# Mutating a nanobody against a YopX family protein

The target is a YopX family protein from Paenibacillus polymyxa.

Target sequence: MRELKYKFWDREEKRMIGPNLDSERYYIGSYNGLALFDTEREDEDGYTYQMDVEFLQYTGLKDRNGKEAYHKDIVDYEGFLYVIEWDEKNTGFYLAYIRDLHNPESEEHLKGSCITLSTIKSHILEPGKLLLGEDTP

Starting nanobody, numbered sequentially: EVQLLESGGGLVQPGGSLRLSCAASGRTISTGLTAWFRQAPGKERELVSEIYFNGNTKYADSVKGRFTISRDNSKNTLYLQMNSLKPEDTAVYYCNALDLEGGPFREYWGQGTLVTVSS

In silico complex, binder last:
């Protein structure tokens, strides 16, 4: 059974959350799509606070060091940088060459299976210390 | 703010050589992904060559073996040595830098320098 895992980019606090959520506090709900709720907060109408997050799906693949690869991770494949993107047309993850992110037809893009031969360097939402080769938590 | 200033363009005969320079303000050359693009009249802008912070390079097939990208980090300057020039190389050449260090990626362009290859 393929694991369904997510990281969450919190747009308010500008930080990555998960994939291991505190289940006593956070709840994933299904209301016209997926949403993340913080049970310790309420909105102005008294409902459980719906967090302003971007869901970032686990690809189901690990990089060459066994690190789980997520949508929008930046990876190094053979000395060049790619972003893990979703191919809407073929319904799968692929490696988008970092200079051609806006061009889904680029010949520089690689198939998603290349994730397993790559090294996760950073994430496009938290590029951080990309040039130092450090992973961010 | 990063500024990129190209120089070295001009008129040259087929088979000739030119060396383009791109002086950058700031530290973009040593910490990012820098490149030369070109745009011929009536055509889309295309990647000519790029050099990564780690020194890895890429070249368009049409220029491979004739053009050489390089940089001098102490002068914060990107170069393109163009040899065996052909009329097809006539274009405005642009310096480009992709800053990978801060937040969302930032892309910077120079104003371009014209290269004309004509007899």

All structures and binding effects here are computed, and none has been tested experimentally.

1. The binder's Leu33 and Tyr52 both mutate to Asn. Leu33 rests on target Arg99 and makes a backbone hydrogen bond to it, while Tyr52 lies against target Phe80, Leu81 and Tyr97, hydrogen-bonding to the last two. Modelled in complex, this variant looks a much stronger binder and becomes the template. The nanobody repositions, and both asparagines hydrogen-bond to the backbone of target Gly79. Short polar side chains may suit this loop, since glycine leaves its backbone accessible.

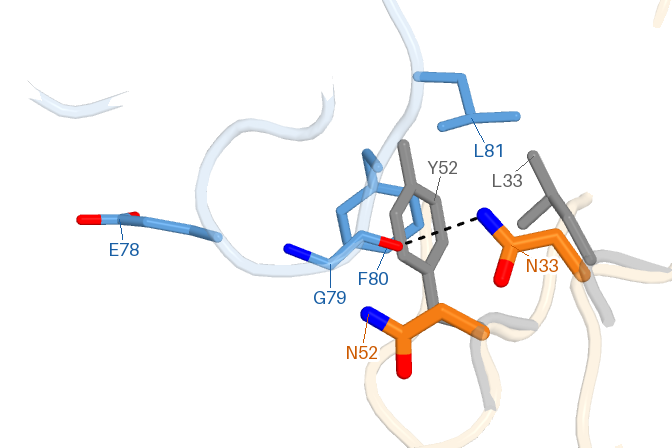
Tyr52 to Asn and Leu33 to Asn near target Gly79 and Phe80, with the old binder overlaid on the new pose (old side chains gray, new orange, target residues blue). These views use one predicted model apiece and draw its polar contacts as dashes; the discussion ignores those that don't recur across predictions.

2. In CDR2, Asn56 changes to Trp and Lys58 to Asn. Both original residues touch target Phe80, and Lys58 also meets target Tyr97 and forms a salt bridge with Glu108. The predicted interface binds far worse. No reliable pose emerges, so the lost charge and the added bulk are only suspects.

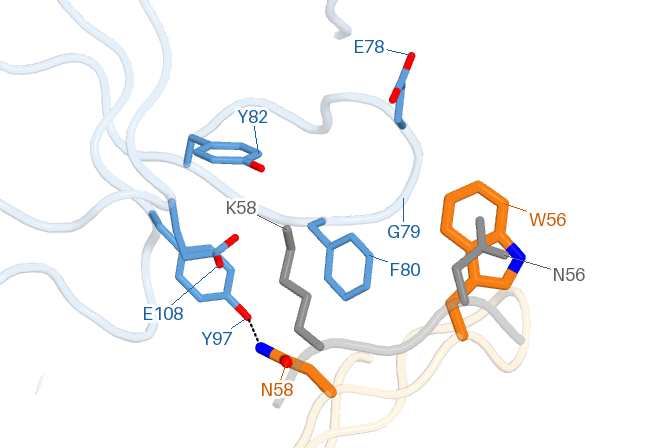
Lys58 to Asn and Asn56 to Trp, with target Phe80, Tyr97 and Glu108.

3. The same two neighbors of target Phe80 change differently: Asn56 to His and Lys58 to Ser. Binding is expected to drop sharply relative to the template. The placement is again uncertain. Both variants remove the lysine and put a ring at position 56, so the two possible costs cannot be separated.

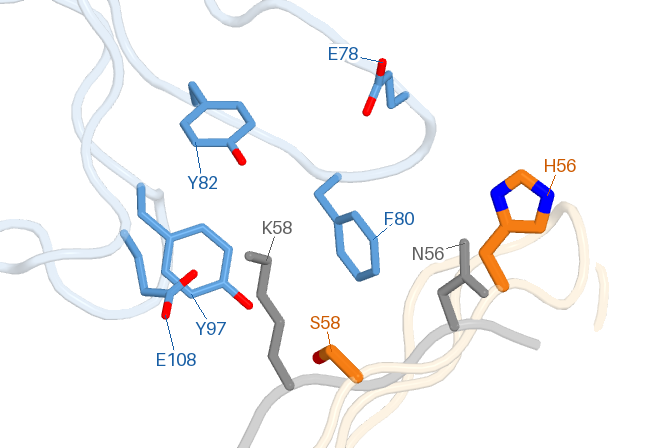
Lys58 to Ser and Asn56 to His, with target Phe80, Tyr97 and Glu108.

4. CDR1 takes Asn33 to Tyr and Thr34 to Glu. Asn33 bonds to the target's Gly79 backbone, and Thr34 only grazes target Arg99. The variant is expected to roughly equal the template, which stays. In a shifted pose, Tyr33 hydrogen-bonds to target Asp76 and leans on Leu81, perhaps compensating for the bond it gives up. Glu34 forms no salt bridge with Arg99.

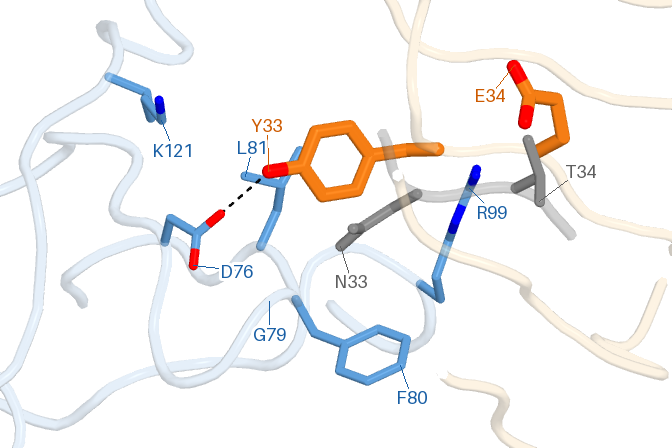
Asn33 to Tyr and Thr34 to Glu, with target Asp76, Gly79, Leu81 and Arg99.

5. The binder's Asn52, which sits on target Gly79 and Phe80, changes to Lys, and its Glu107, salt-bridged to target Arg99, changes to Gly. Together they shift predicted binding very unfavorably. The model finds no dependable arrangement. Lysine may be too long for this spot, and glycine cannot pair with arginine, but either could be responsible.

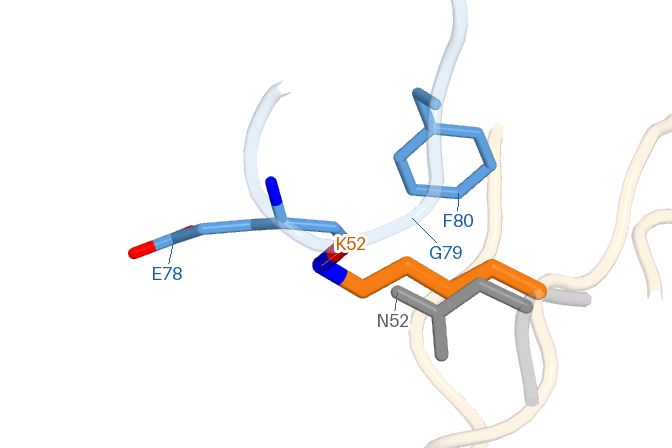
Asn52 to Lys beside target Glu78, Gly79 and Phe80.

6. Next come Glu50 to Trp and Leu100 to Val. Glu50 touches target Phe80, hydrogen-bonds to Tyr97 and pairs with Arg99, while Leu100 contacts target Leu81 and Lys121. The modelled variant appears to be a far weaker binder. Its pose is unresolved, but exchanging a well-connected acid for a bulky ring seems the likelier cause.

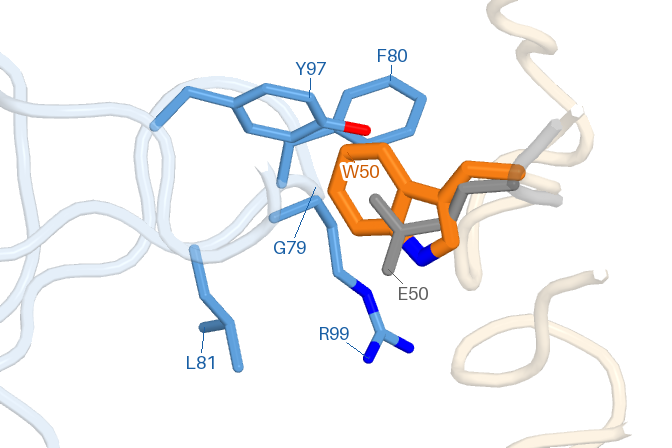
Glu50 to Trp, overlaid on the template's pose, with target Phe80, Tyr97 and Arg99.

7. In CDR3, Phe105 changes to Leu and Arg106 to Tyr. Phe105 lies against target Ile74, Ile98 and Ile124, whereas Arg106 has no lasting partner. The computed interface binds better, and this variant becomes the template. Leu105 keeps only the Ile74 contact, Tyr106 settles on target Gly128, and binder Asn33 adds a backbone hydrogen bond to target Arg99. The new ring contact may help, though neither mutation is tested alone.

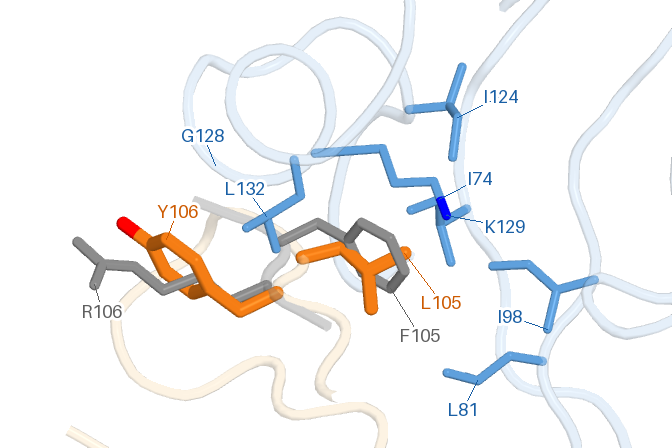
Phe105 to Leu and Arg106 to Tyr, with target Ile74, Ile98, Ile124 and Gly128.

8. Binder Thr57, which brushes target Phe80, changes to Ser, and binder Leu98, which rests on target Ile98 and Arg99, changes to Lys. Binding is expected to decrease steeply. Ser57 remains marginal, and Lys98 keeps the leucine's neighbors but brings a positive charge close to Arg99. Repulsion is the likely explanation.

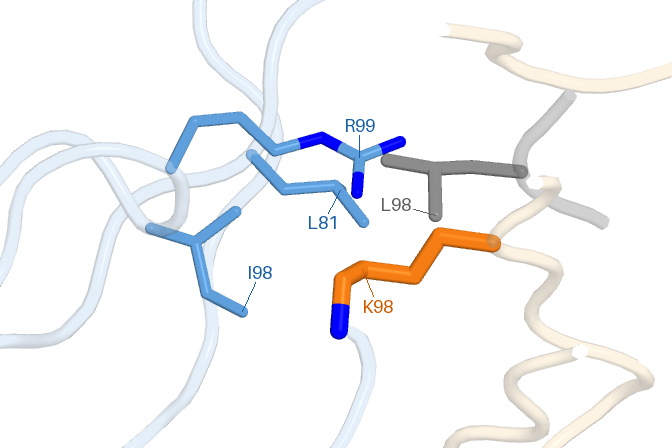
Leu98 to Lys beside target Leu81, Ile98 and Arg99.

9. CDR2 takes Phe53 to Tyr and Asn56 to Gly. Phe53 has no consistent contact in the template, and Asn56 touches target Phe80. The variant is expected to surpass the template, and it takes over that role. Tyr53 hydrogen-bonds to target Asp76 and lies on Gly79, while Gly56 hardly reaches Phe80. Binder Asn52 moves its hydrogen bond from the Gly79 backbone to that of target Glu78, and binder Asn33 loses its bond to Arg99. The added hydroxyl plausibly helps, and glycine may give the loop room.

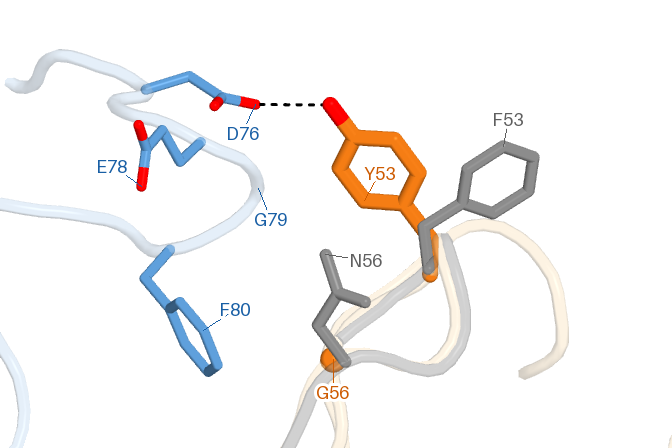
Phe53 to Tyr and Asn56 to Gly, with target Asp76, Glu78, Gly79 and Phe80.

10. In CDR1, Gly32, which has no stable contact, changes to Ala, and Thr34, at the fringe of target Arg99, changes to Leu. Predicted binding stays about where it was, and the template is kept. Binder Asn33 regains its backbone bond to Arg99, but both new side chains remain peripheral, which probably explains the lack of effect.

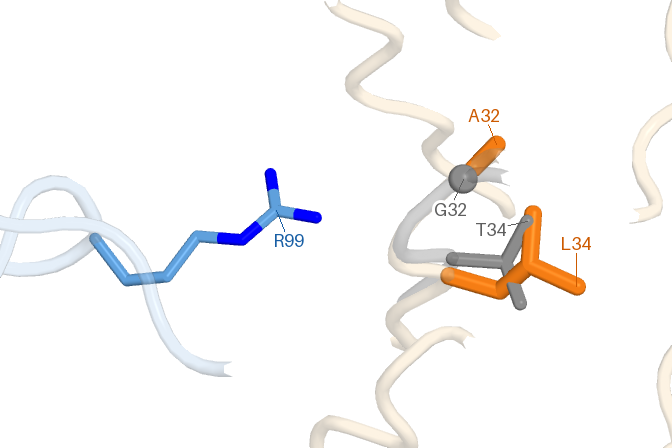
Thr34 to Leu and Gly32 to Ala, with target Arg99.

11. Binder Asn33, bonded to the target's Gly79 backbone, and binder Gly56, just in reach of target Phe80, both mutate to Ser. In the model this is a weaker binder. Ser33 hydrogen-bonds to target Arg99 instead, and Ser56 meets Phe80. However, binder Asn52 loses its bond to target Glu78, and binder Glu107 loses its salt bridge to Arg99. These losses may outweigh the gains.

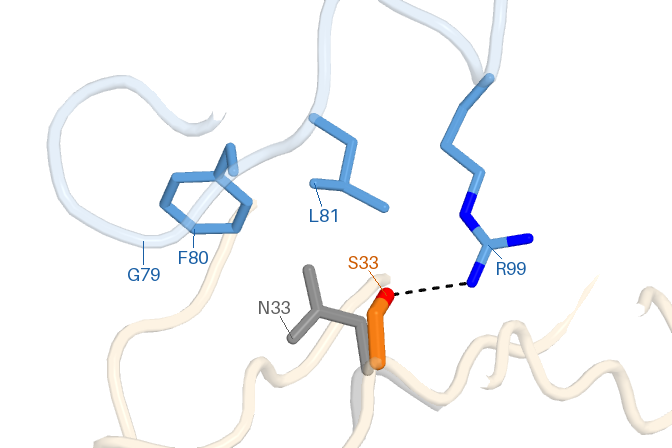
Asn33 to Ser, with target Gly79, Phe80, Leu81 and Arg99.

12. In CDR3, Leu100 and Glu101 both change to Ile. Leu100 touches target Leu81 and Lys121, and Glu101 holds no regular contact. The modelled interface binds about the same, so neither mutation is kept. Ile100 meets target Ile74, Lys121 and Ser122, apparently trading one nonpolar fit for another, while Ile101 finds no partner.

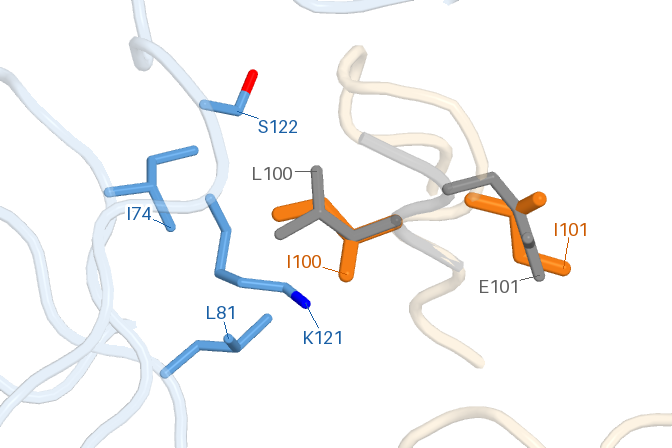
Leu100 to Ile and Glu101 to Ile, with target Ile74, Leu81, Lys121 and Ser122.

13. Thr34 to Leu, at the edge of target Arg99, is now paired with Leu100 to Ile, beside target Leu81 and Lys121. Binding is expected to stay roughly level, leaving the template in place. Ile100 keeps both contacts and adds target Ile74 and Ser122, while Leu34 stays marginal. Touching more residues does not necessarily improve the prediction.

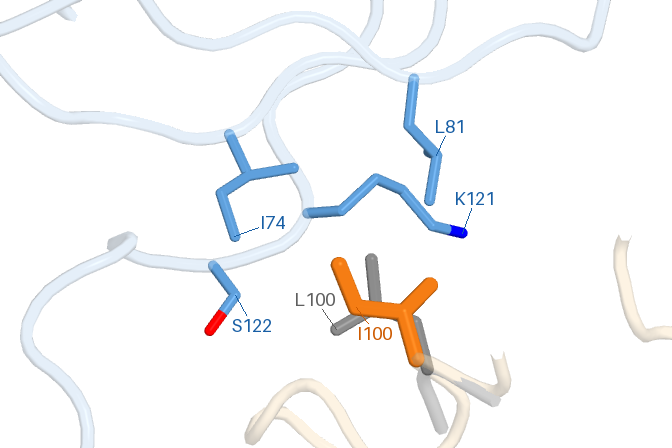
Leu100 to Ile among target Ile74, Leu81, Lys121 and Ser122.

14. Binder Asn52, hydrogen-bonded to the target's Glu78 backbone, changes to Asp, and binder Pro104, which skims target Ser122, Pro127 and Gly128, changes to Phe. The variant is expected to fall short of the template. Asp52 still sits on target Gly79 and Phe80 but loses the hydrogen bond, and Phe104 only grazes target Trp9 and Ser122. Aspartate lacks asparagine's donor group and puts a negative charge near Glu78, which could explain the decline, though losing the proline may also matter.

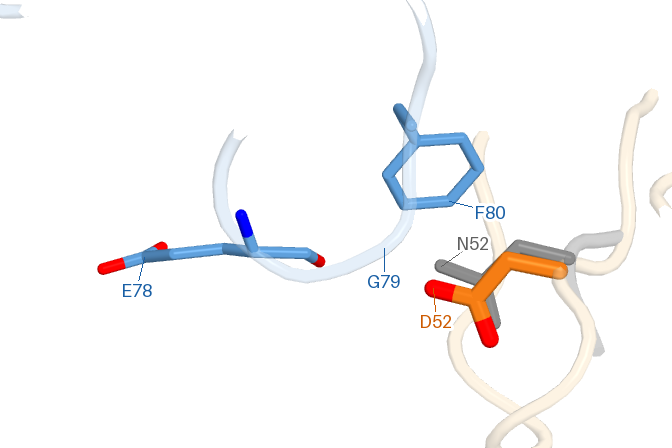
Asn52 to Asp beside target Glu78, Gly79 and Phe80.

15. The binder's Asn33 changes to Ile and its Asn52 to Met. They hydrogen-bond to the target backbone at Gly79 and Glu78, respectively. The pair shifts computed binding strongly for the worse. Ile33 touches target Leu81, and Met52 lies on Gly79 and Phe80, but both bonds vanish, and binder Leu47, Glu50 and Tyr53 each lose a contact. Nonpolar packing seems a poor substitute for these bonds.

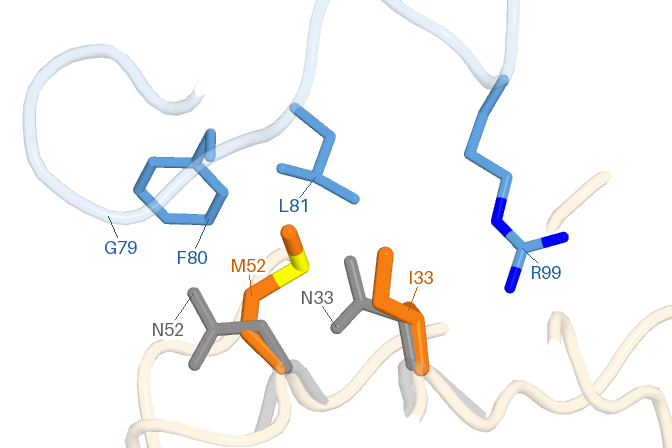
Asn52 to Met and Asn33 to Ile near target Gly79, Phe80 and Leu81, with the old binder overlaid on the new pose.

16. CDR3 takes Leu98 to Gly and Tyr108 to Pro. Leu98 rests on target Arg99, and Tyr108 lightly touches target Leu131. The modelled variant appears to bind much more weakly. The pose moves, Gly98 makes a backbone bond to Arg99, and Pro108 has no steady partner. Despite some new contacts, binder Gly103, Leu105 and Tyr106 part from target Ser122, Ile74 and Gly128, respectively. Glycine's flexibility and proline's rigidity may distort CDR3.

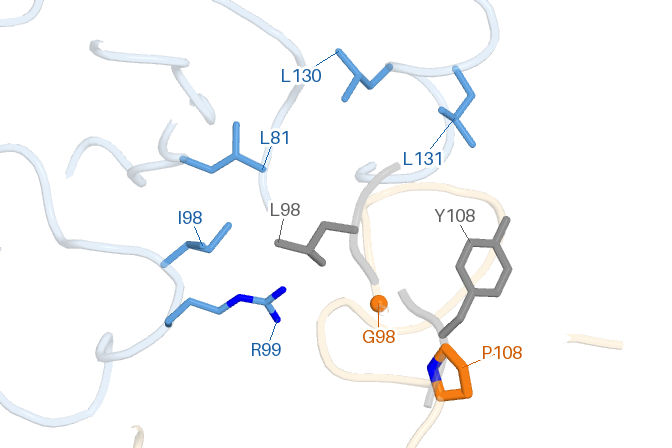
Leu98 to Gly and Tyr108 to Pro, with target Ile98, Arg99 and Leu131.

The best design is variant 9, which is predicted to bind far better than the start and has a confidently modelled interface. It carries Leu33 to Asn, Tyr52 to Asn, Phe53 to Tyr, Asn56 to Gly, Phe105 to Leu and Arg106 to Tyr.

Final sequence: EVQLLESGGGLVQPGGSLRLSCAASGRTISTGNTAWFRQAPGKERELVSEINYNGGTKYADSVKGRFTISRDNSKNTLYLQMNSLKPEDTAVYYCNALDLEGGPLYEYWGQGTLVTVSS

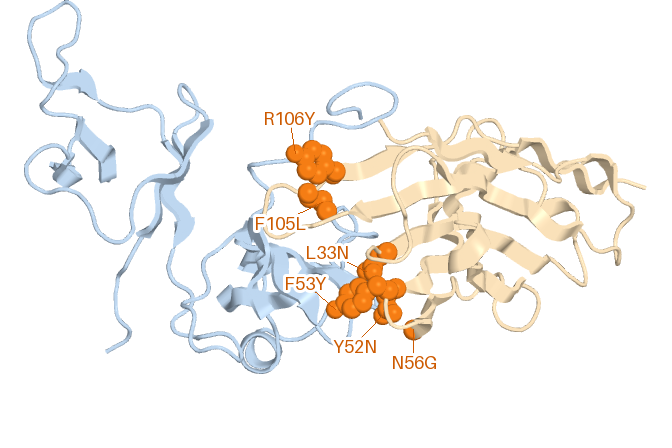
The final complex, with the target pale blue, the binder pale orange and side chains that differ from the start as orange spheres.

Because the mutations come in pairs, preferences at single positions are inferences. Along the target's Asp76 to Phe80 stretch, the predictions favor neutral hydrogen-bonding side chains on the binder: Asn52, Tyr53 and Asn33, with tyrosine apparently tolerated at 33. Glycine seems to suit position 56.

Around target Arg99, they favor the binder's acidic Glu50 and Glu107, polar Asn96, and nonpolar Phe37, Leu47 and Leu98. Binder Lys58 supplies the positive partner for target Glu108. Further along CDR3, they favor Leu or Ile at 100 near target Lys121, Leu105 on target Ile74 and Tyr106 on target Gly128 and Lys129, with Gly103 bonding through its backbone to target Ser122.

Binder positions 32, 34 and 101 appear to offer little. The predictions argue against a positive charge beside target Arg99, removing the salt bridges, replacing both asparagines at 33 and 52 with nonpolar residues, and putting glycine and proline together at 98 and 108.